Target, a bacterial nucleotidyltransferase domain-containing protein: MPTALEMKPEEWRKFKPGRKVATRAAQSKYLKKRRAKGLELAKKASLLLRQRYGAKRVVLFGSLARTKTFSSWSDIDLAAWGIAPDKFFSAVAAVTGLSPDFRIDLVEPDTCREAMKDSIQKHGIEI

Starting design, an 85-residue minibinder: MSEREYRRFKRELNELIAELAAEDLSDEEYLAEFKARFPDSEVKQYASLATGGSRDYDDPAVQARVLADLRRLVEEYKRARRARQ

Predicted complex (target, then binder):
């Protein structure tokens, strides 16, 4: 077996089968911790939205609300009612400022498409 | 704008706001970064929102309103960053 120093880049891909087992175990633990961080951040965002931007109701939806679809690339998806239209992008900027680690997608539930409204209704978690 | 396009616009605007917050840019540079980031149709649509209807981004008064909005968004971002300490 050639060493890593003697291998061409394309050959390295063939010599990483054992990493899949270790990577899966480490990935599962990482995703559990990341999901917990995301839930905590979603609650902080909800409080900010209610206290500063007039939100009357906030619902977490999307992959963070559904355990089987969450990945390390998942956004935090929030729907918020009651934010005045002229303050909506300020609210978006503010929740984005809460964390460099997650993208937060803030949605206007009254104007979003029906598929998104359905996801909010069926899988949303009030927070 | 489609829902997919609107979600992308919000994401790109968030990234721009974070970039602008990290630097001390002039008014001209703020407007240049905004115009470089987005296609003309999105620039005009944002201008319409900022002014209550005008899509004439060549009008200096419209540009001033867009600039004021961008700086306000950066300040809201910075305010939230300070609060998470």
């Amino acid at each position: 077996m050639p060493t890593a120093l003697e291998m061409k880049p394309e050959e390295w891909r063939k010599f990483k089968p054992g990493r899949k087992v270790a990577t899966r175990a480490a990935q599962s633990k990482y995703l559990k911790k990341r999901r917990a961080k995301g839930l905590e951040l979603a609650k902080k965002a909800s409080l900010l939205l209610r206290q500063r931007y007039g939100a009357k109701r906030v619902v977490l939806f999307g992959s963070l609300a559904r355990t089987k679809t969450f990945s390390s690339w998942s956004d935090i998806d929030l729907a918020a009612w009651g934010i005045a239209p002229d303050k909506f992008f300020s609210a978006v900027a503010a929740v984005t400022g809460l964390s460099p680690d997650f993208r937060i997608d803030l949605v206007e539930p009254d104007t979003c498409r029906e598929a998104m409204k359905d996801s909010i209704q069926k899988h949303g978690i009030e927070i | 704008m489609s829902e997919r396009e609107y979600r992308r616009f919000k994401r790109e605007l968030n990234e721009l706001i974070a970039e602008l917050a990290a630097e001390d840019l002039s008014d001209e540079e703020y407007l240049a970064e905004f115009k470089a980031r987005f296609p003309d149709s999105e620039v005009k649509q944002y201008a319409s929102l900022a002014t209550g209807g005008s899509r004439d981004y060549d009008d200096p008064a419209v540009q001033a309103r867009v600039l004021a909005d961008l700086r306000r968004l950066v300040e809201e971002y910075k305010r939230a960053r300070r609060a998470r300490q």

The site centres on a helical stretch of the target that carries Phe89, Ser90, Ala93, Thr96 and Gly97. Arg52 and Tyr53 lie to one side, and to the other are Arg103 and a strand bearing Asp105. The binder faces this surface mainly with helices 1 and 4, with a smaller contribution from helix 3.

Every structure and outcome described here is computed rather than measured. Each design is built from the current lead, the best design so far, and compared with it.

## Design 1

Problem: How does the starting design respond to Lys10Glu/Leu13Phe/Glu76Ala, spread over helices 1 and 4?

Solution: It becomes far less likely to bind, by the model, and has no reliable pose. In the lead, Lys10 pairs with target Asp105 and hydrogen-bonds to the Leu106 backbone, Leu13 rests on target Phe89, and Glu76 hydrogen-bonds to target Tyr53. A glutamate facing Asp105 would plausibly be repelled, but no substitution is isolated.

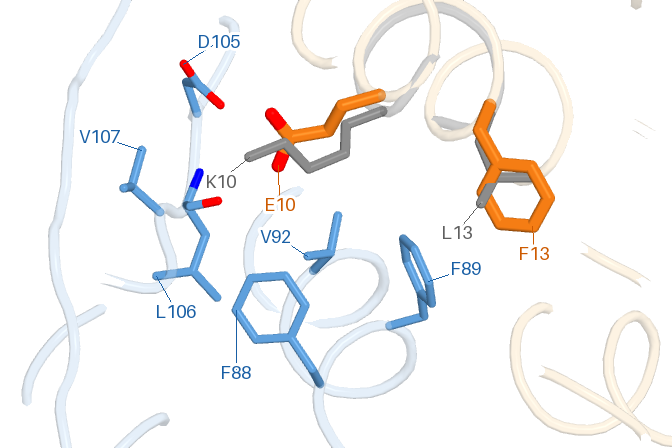
Lys10Glu/Leu13Phe overlaid on the earlier pose near target Phe89 and Asp105, with old side chains gray, new ones orange and target residues blue. Here and below, any dashes link polar atoms that lie close in one sampled model; the text follows the consensus of the predictions, so the two can differ.

## Design 2

Problem: What does Arg81Met do near the end of helix 4?

Solution: The design ranks far lower. Arg81 lies against target Gly97, while the methionine variant cannot be placed with confidence. So modest a contact does not explain so large a drop.

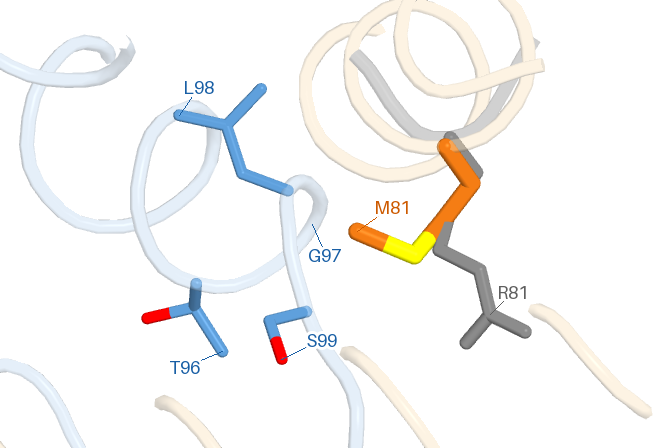
Arg81Met overlaid on the earlier pose near target Gly97 and Leu98.

## Design 3

Problem: Tyr46Phe removes a hydroxyl from helix 3. Does it matter?

Solution: The substitution is predicted to be very damaging, leaving the pose uncertain. Tyr46 packs against target Phe89, as phenylalanine could in principle. The hydroxyl may help position the ring, though the contacts show no role for it.

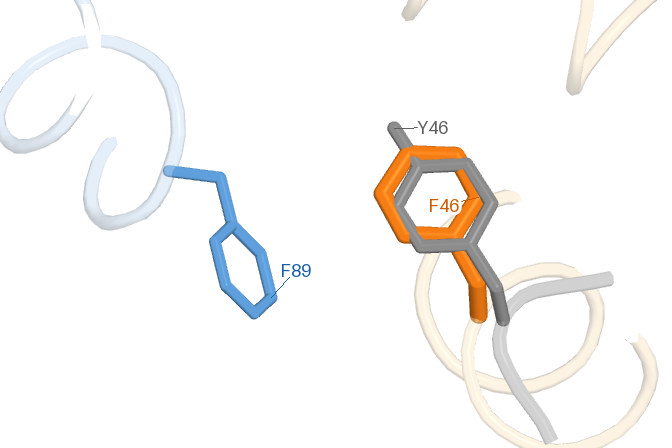
Tyr46Phe beside target Phe89.

## Design 4

Problem: What follows from Leu49Ala, also in helix 3?

Solution: This design is far inferior by the score, and no dependable pose emerges. Leu49 only grazes target Phe89. Its bulk may support the binder's own packing around that ring, which alanine would be too small to do.

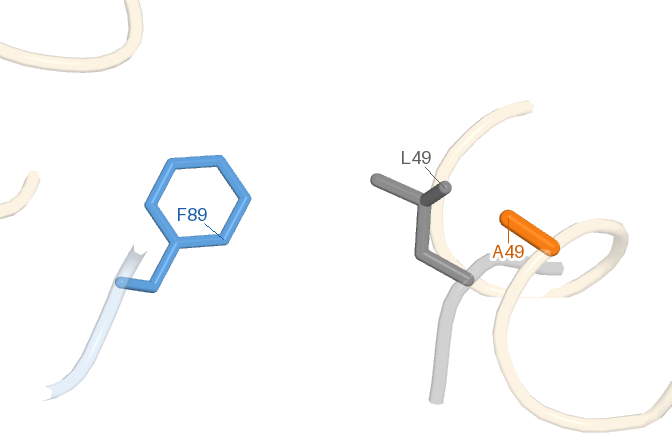
Leu49Ala overlaid on the earlier pose beside target Phe89.

## Design 5

Problem: How does the hydrophobic trio Asn14Trp/Ala80Phe/Arg84Leu fare?

Solution: It is expected to reduce affinity sharply, and the model settles on no pose. Asn14 hydrogen-bonds to target Thr96, Ala80 sits against target Ala94 and Gly97, and Arg84 covers target Leu98 and Pro100. Large rings may crowd the first two spots, although the three effects cannot be separated.

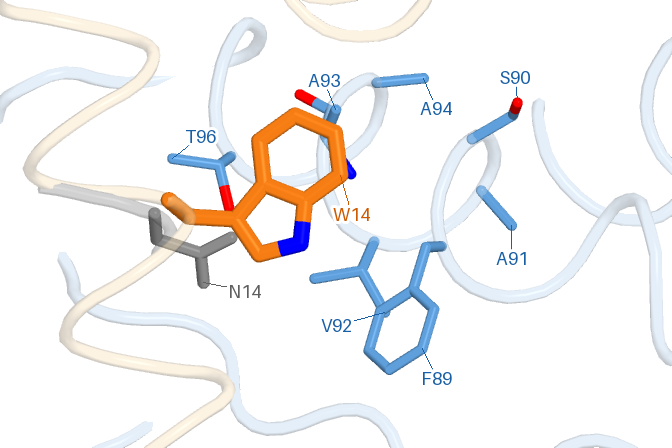
Asn14Trp overlaid on the earlier pose near target Val92, Ala93 and Thr96.

## Design 6

Problem: What happens when helix 3 takes Leu49Pro?

Solution: The design ranks far lower, with no trustworthy pose. Like alanine, proline gives up the leucine that brushes target Phe89, so lost bulk could account for both results. Proline also lacks the backbone NH that helices use for hydrogen bonding.

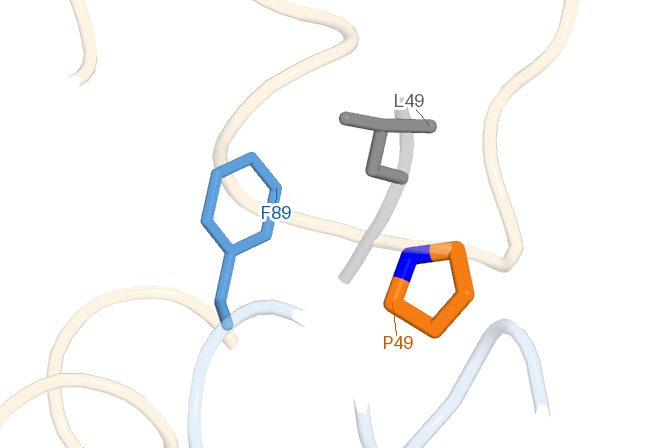
Leu49Pro overlaid on the earlier pose beside target Phe89.

## Design 7

Problem: Tyr6Arg puts a positive charge in helix 1. What is the effect?

Solution: Binding becomes much less likely, by the model, and the pose is unresolved. Tyr6 both packs on target Phe89 and hydrogen-bonds to target Glu108. Arginine could suit the glutamate, but probably replaces the aromatic packing poorly.

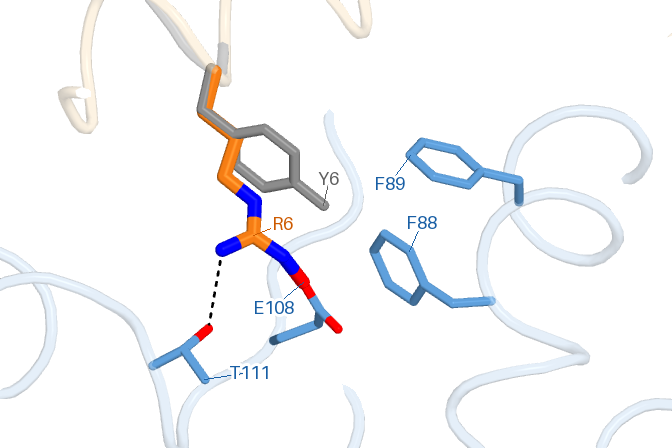
Tyr6Arg near target Phe89 and Glu108.

## Design 8

Problem: Glu15Asp shortens an acidic side chain in helix 1. How does it compare?

Solution: It is superior by the score and becomes the current lead. Glu15 has no stable contact with the target, whereas Asp15 forms a salt bridge with target Arg103. The shorter chain may hold its charge in a more useful place.

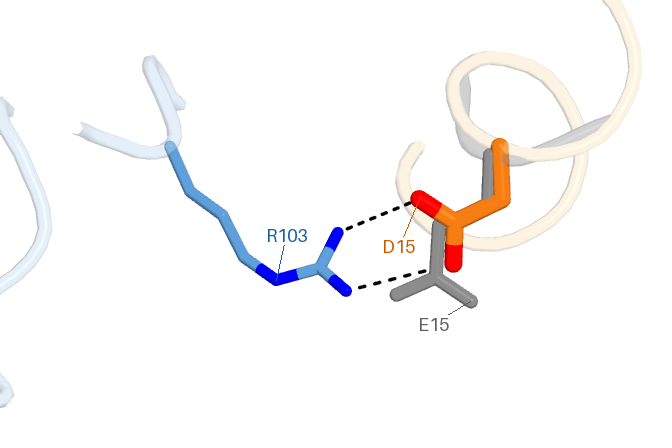
Glu15Asp beside target Arg103.

## Design 9

Problem: With Asp15 in place, what does Tyr46Phe/Glu76Lys/Arg84Gly do?

Solution: The combination is predicted to be highly damaging and yields no convincing pose. In the lead, Glu76 pairs with target Arg52 and hydrogen-bonds to Tyr53, so lysine would bring like charges together. Glycine removes the side chain covering target Leu98 and Pro100. However, Tyr46Phe, next to target Phe89, was harmful alone and may be explanation enough.

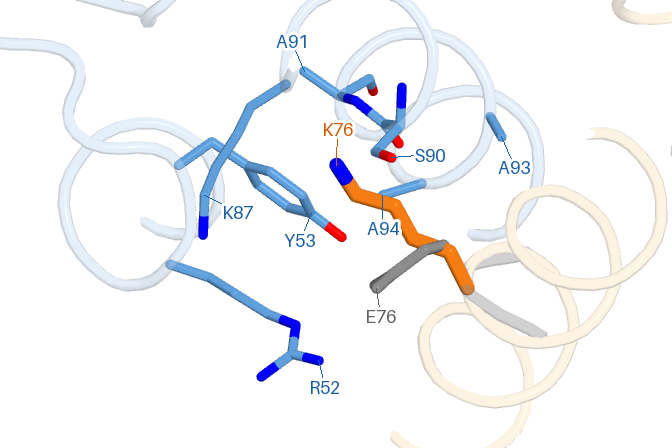
Glu76Lys overlaid on the earlier pose near target Arg52 and Tyr53.

## Design 10

Problem: How does Asp69Gln/Arg72Glu/Leu73Met, all in helix 4, affect the design?

Solution: It is expected to enhance affinity, and all three substitutions are carried forward. Glu72 keeps the hydrogen bond Arg72 made to target Ser90, packs against that serine and adds a salt bridge to target Lys87. Met73 retains leucine's packing on target Phe89 and Ala93, though both it and binder Glu76 lose touch with Ser90. Gln69 skims target Asp86 and Phe89, where Asp69 had no lasting contact. The credit belongs to the set.

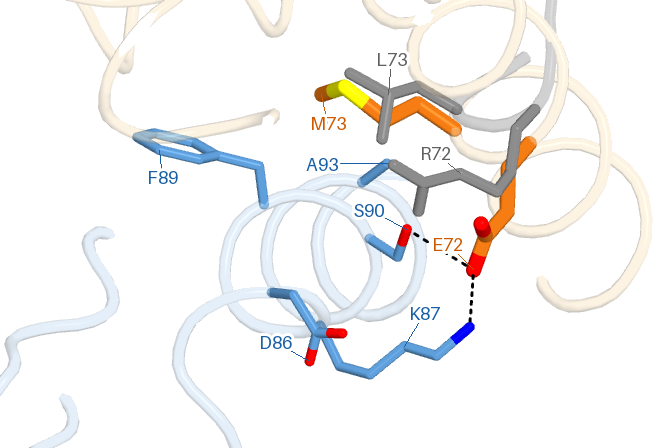
Arg72Glu/Leu73Met near target Lys87, Phe89, Ser90 and Ala93.

## Design 11

Problem: Asn14Gln lengthens an amide in helix 1. What results?

Solution: The design ranks higher and takes over as the current lead. Gln14 preserves asparagine's packing and hydrogen bond with target Thr96, then adds packing on Val92 and a hydrogen bond to the Ile104 backbone. The extra methylene apparently lets one side chain bridge the target's helix and strand.

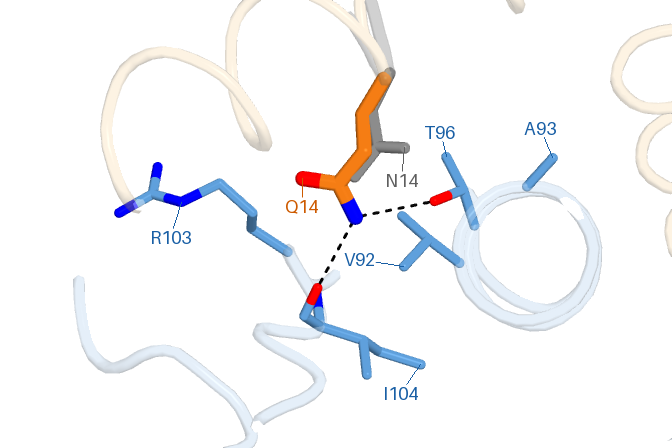
Asn14Gln near target Val92, Thr96 and Ile104.

## Design 12

Problem: What does Arg11Lys, a swap of basic residues in helix 1, change?

Solution: It is predicted to be tolerated, without displacing the lead. Arg11 packs on target Arg103 despite their like charges. Lys11 keeps the packing, hydrogen-bonds to Arg103 through its own backbone and pairs with target Asp75. These additions bring no clear gain.

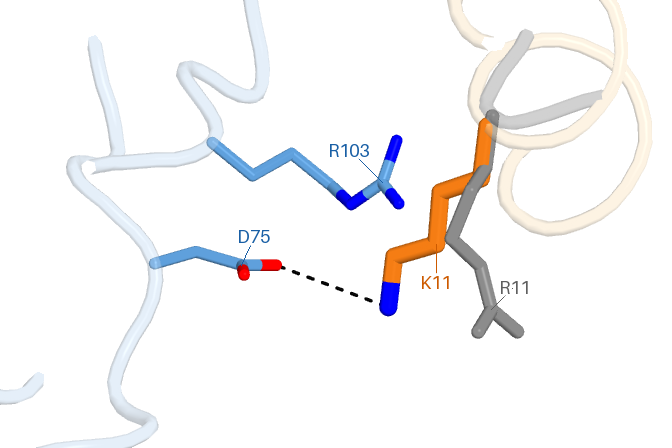
Arg11Lys near target Asp75 and Arg103.

## Design 13

Problem: Where does Glu72Tyr/Met73Gln/Ala80Trp, in helix 4, rank?

Solution: It ranks far below the lead and lacks a credible pose. It removes the charge facing target Lys87, puts a polar amide against target Phe89 and Ala93, and places tryptophan where alanine fits against target Ala94, Gly97 and Leu98. Crowding at binder position 80 would agree with design 5, but remains an inference.

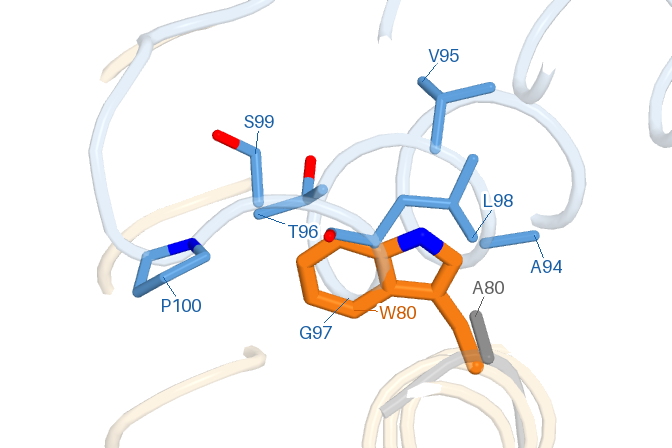
Ala80Trp overlaid on the earlier pose near target Ala94, Gly97 and Leu98.

## Design 14

Problem: What comes of Arg11Met/Arg79Asp/Ala80Asp, across helices 1 and 4?

Solution: The design is greatly inferior by the score. Arg11 and Arg79 no longer sit near target Arg103 and Arg52, respectively, with their like charges. Met11 packs on target Asp105 and makes a backbone hydrogen bond to Arg103, while Asp79 has no regular partner. Asp80 pairs with target Arg52 and still touches Ala94, but loses Gly97 and Leu98. Binder Arg81 gains packing on target Gly97, and binder Glu76 loses it on Tyr53. Lost packing may outweigh the better charge matching.

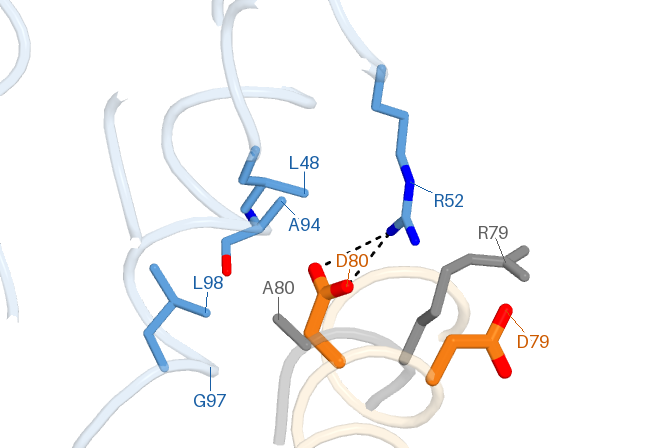
Arg79Asp/Ala80Asp near target Arg52, Ala94, Gly97 and Leu98.

## Design 15

Problem: How does helix 1 respond to Arg7Lys?

Solution: The design ranks about level with the lead and is not adopted. Arg7 forms a salt bridge with target Asp105, whereas Lys7 packs on that residue and pairs with target Asp75. Either positive side chain seems to suit this acidic patch.

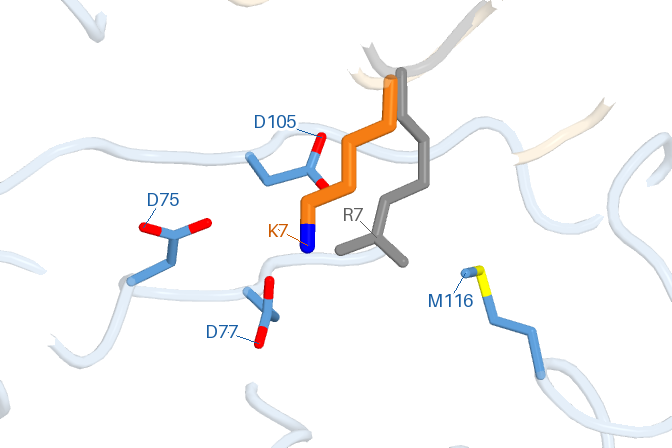
Arg7Lys near target Asp75 and Asp105.

## Design 16

Problem: What is the effect of Arg81Ser in helix 4?

Solution: Predicted affinity is essentially unchanged, so Arg81 stays. In this lead, the position hydrogen-bonds to target Gly97 backbone to backbone, and serine does the same. Why methionine fared so poorly here in the starting design remains unexplained.

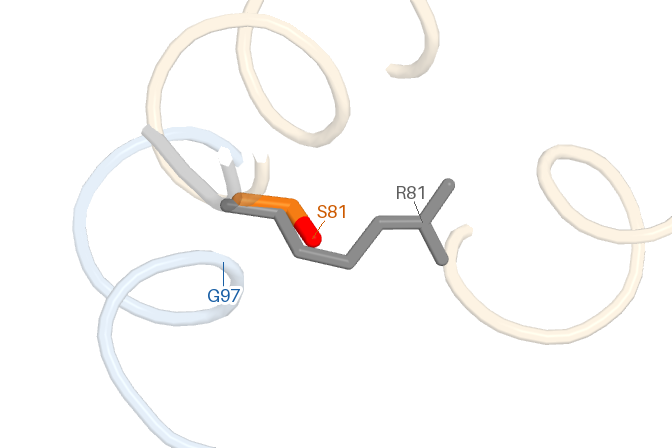
Arg81Ser beside target Gly97.

## Design 17

Problem: Glu72Lys reverses a charge in helix 4. What happens?

Solution: The design is about as likely to bind, by the model, and the lead is retained. Lys72 loses the contacts with target Lys87 and Ser90 and sits near the like charge of target Arg52. The Glu72 salt bridge thus appears dispensable, a reason not to credit it with the gain in design 10.

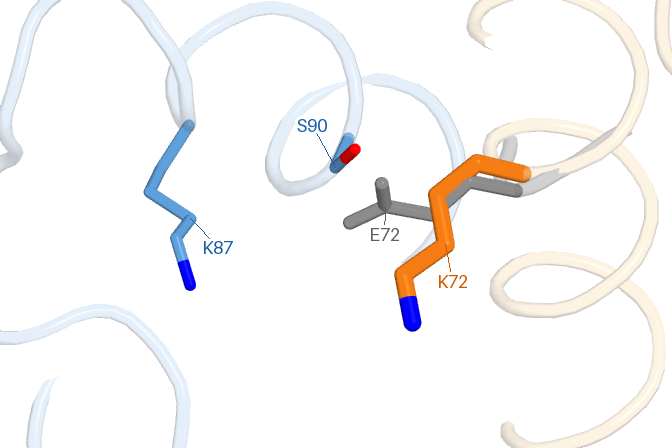
Glu72Lys near target Lys87 and Ser90.

## Design 18

Problem: What does Arg84Gln do at the tip of helix 4?

Solution: It is comparable by the score and is not carried forward. Gln84 keeps arginine's packing on target Leu98, gives up Pro100 and hydrogen-bonds to target Lys44. Binder Arg81 also gains packing and a hydrogen bond with target Gly97. The gains and the loss may roughly cancel.

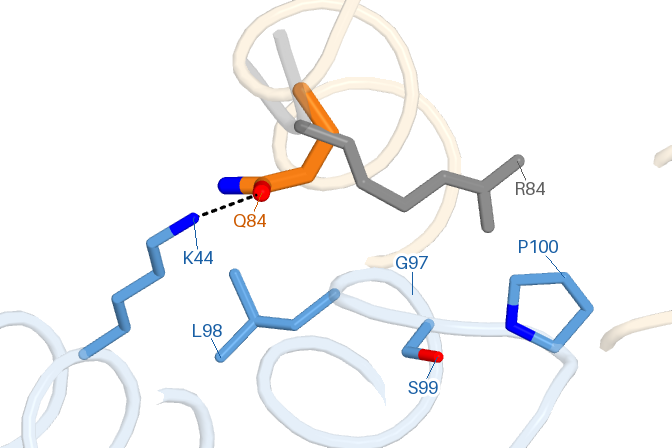
Arg84Gln near target Lys44, Leu98 and Pro100.

## Design 19

Problem: How does Gln14Arg/Glu76Leu/Tyr77His, in helices 1 and 4, compare?

Solution: It is expected to reduce affinity greatly, and its pose is in doubt. Arginine replaces the amide linking target Thr96 and Ile104. Leucine cannot make the polar bonds of Glu76 to target Arg52 and Tyr53, and histidine is smaller than the tyrosine covering target Thr96 and Gly97. Any of these could contribute.

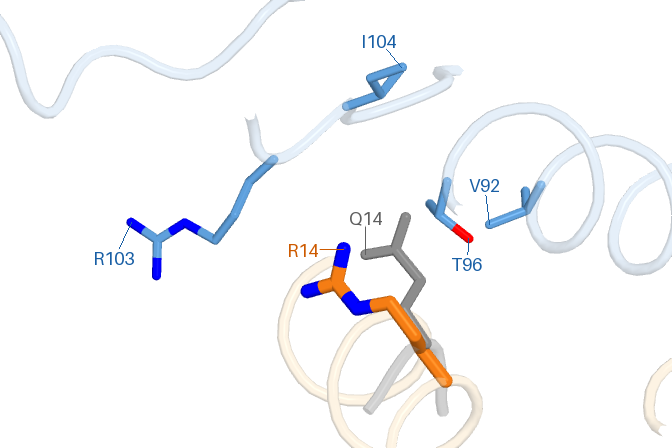
Gln14Arg near target Val92, Thr96, Arg103 and Ile104.

## What this target wants

The best design overall is design 11, which carries Asn14Gln/Glu15Asp/Asp69Gln/Arg72Glu/Leu73Met. It ranks far above the start, and its interface is predicted with confidence.

Final sequence: MSEREYRRFKRELQDLIAELAAEDLSDEEYLAEFKARFPDSEVKQYASLATGGSRDYDDPAVQARVLAQLREMVEEYKRARRARQ

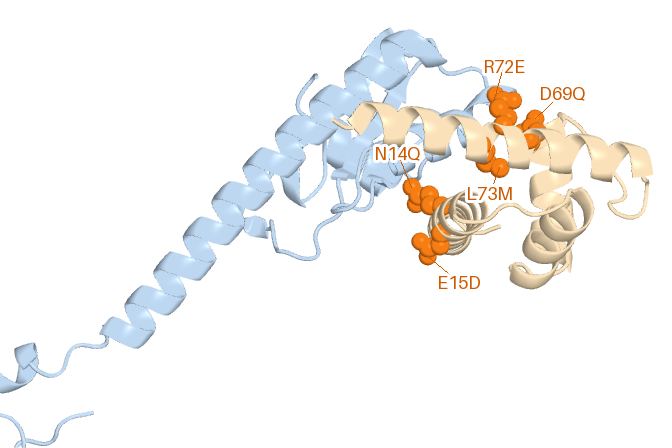
The final complex, with the target pale blue, the binder pale orange and side chains that differ from the start as orange spheres.

The predictions favor surrounding target Phe89 with aromatic and aliphatic side chains, here binder Tyr6, Phe9, Leu13, Tyr46, Leu49 and Met73. Single substitutions argue most strongly for keeping Tyr6, Tyr46 and Leu49.

Along helix 1, they favor glutamine at binder position 14, reaching target Thr96 and the Ile104 backbone, and positive residues at 7 and 10 facing target Asp105. Binder Glu3 also pairs with target Arg113. Aspartate is preferred to glutamate at 15, although its salt bridge to target Arg103 is not among the final modelled contacts.

Along helix 4, they favor keeping Glu76 against target Arg52 and Tyr53, Tyr77 over target Thr96 and Gly97, and a small residue at 80, though these positions were only changed in combination. Binder positions 11, 72, 81 and 84 each accept another polar residue.

The predictions disfavor trimming the side chains around target Phe89, placing proline at binder position 49 or methionine at 81 and, less certainly, reversing the charge at 10 or 76 or putting bulk or charge at 80. An extra salt bridge does not by itself ensure a better predicted binder.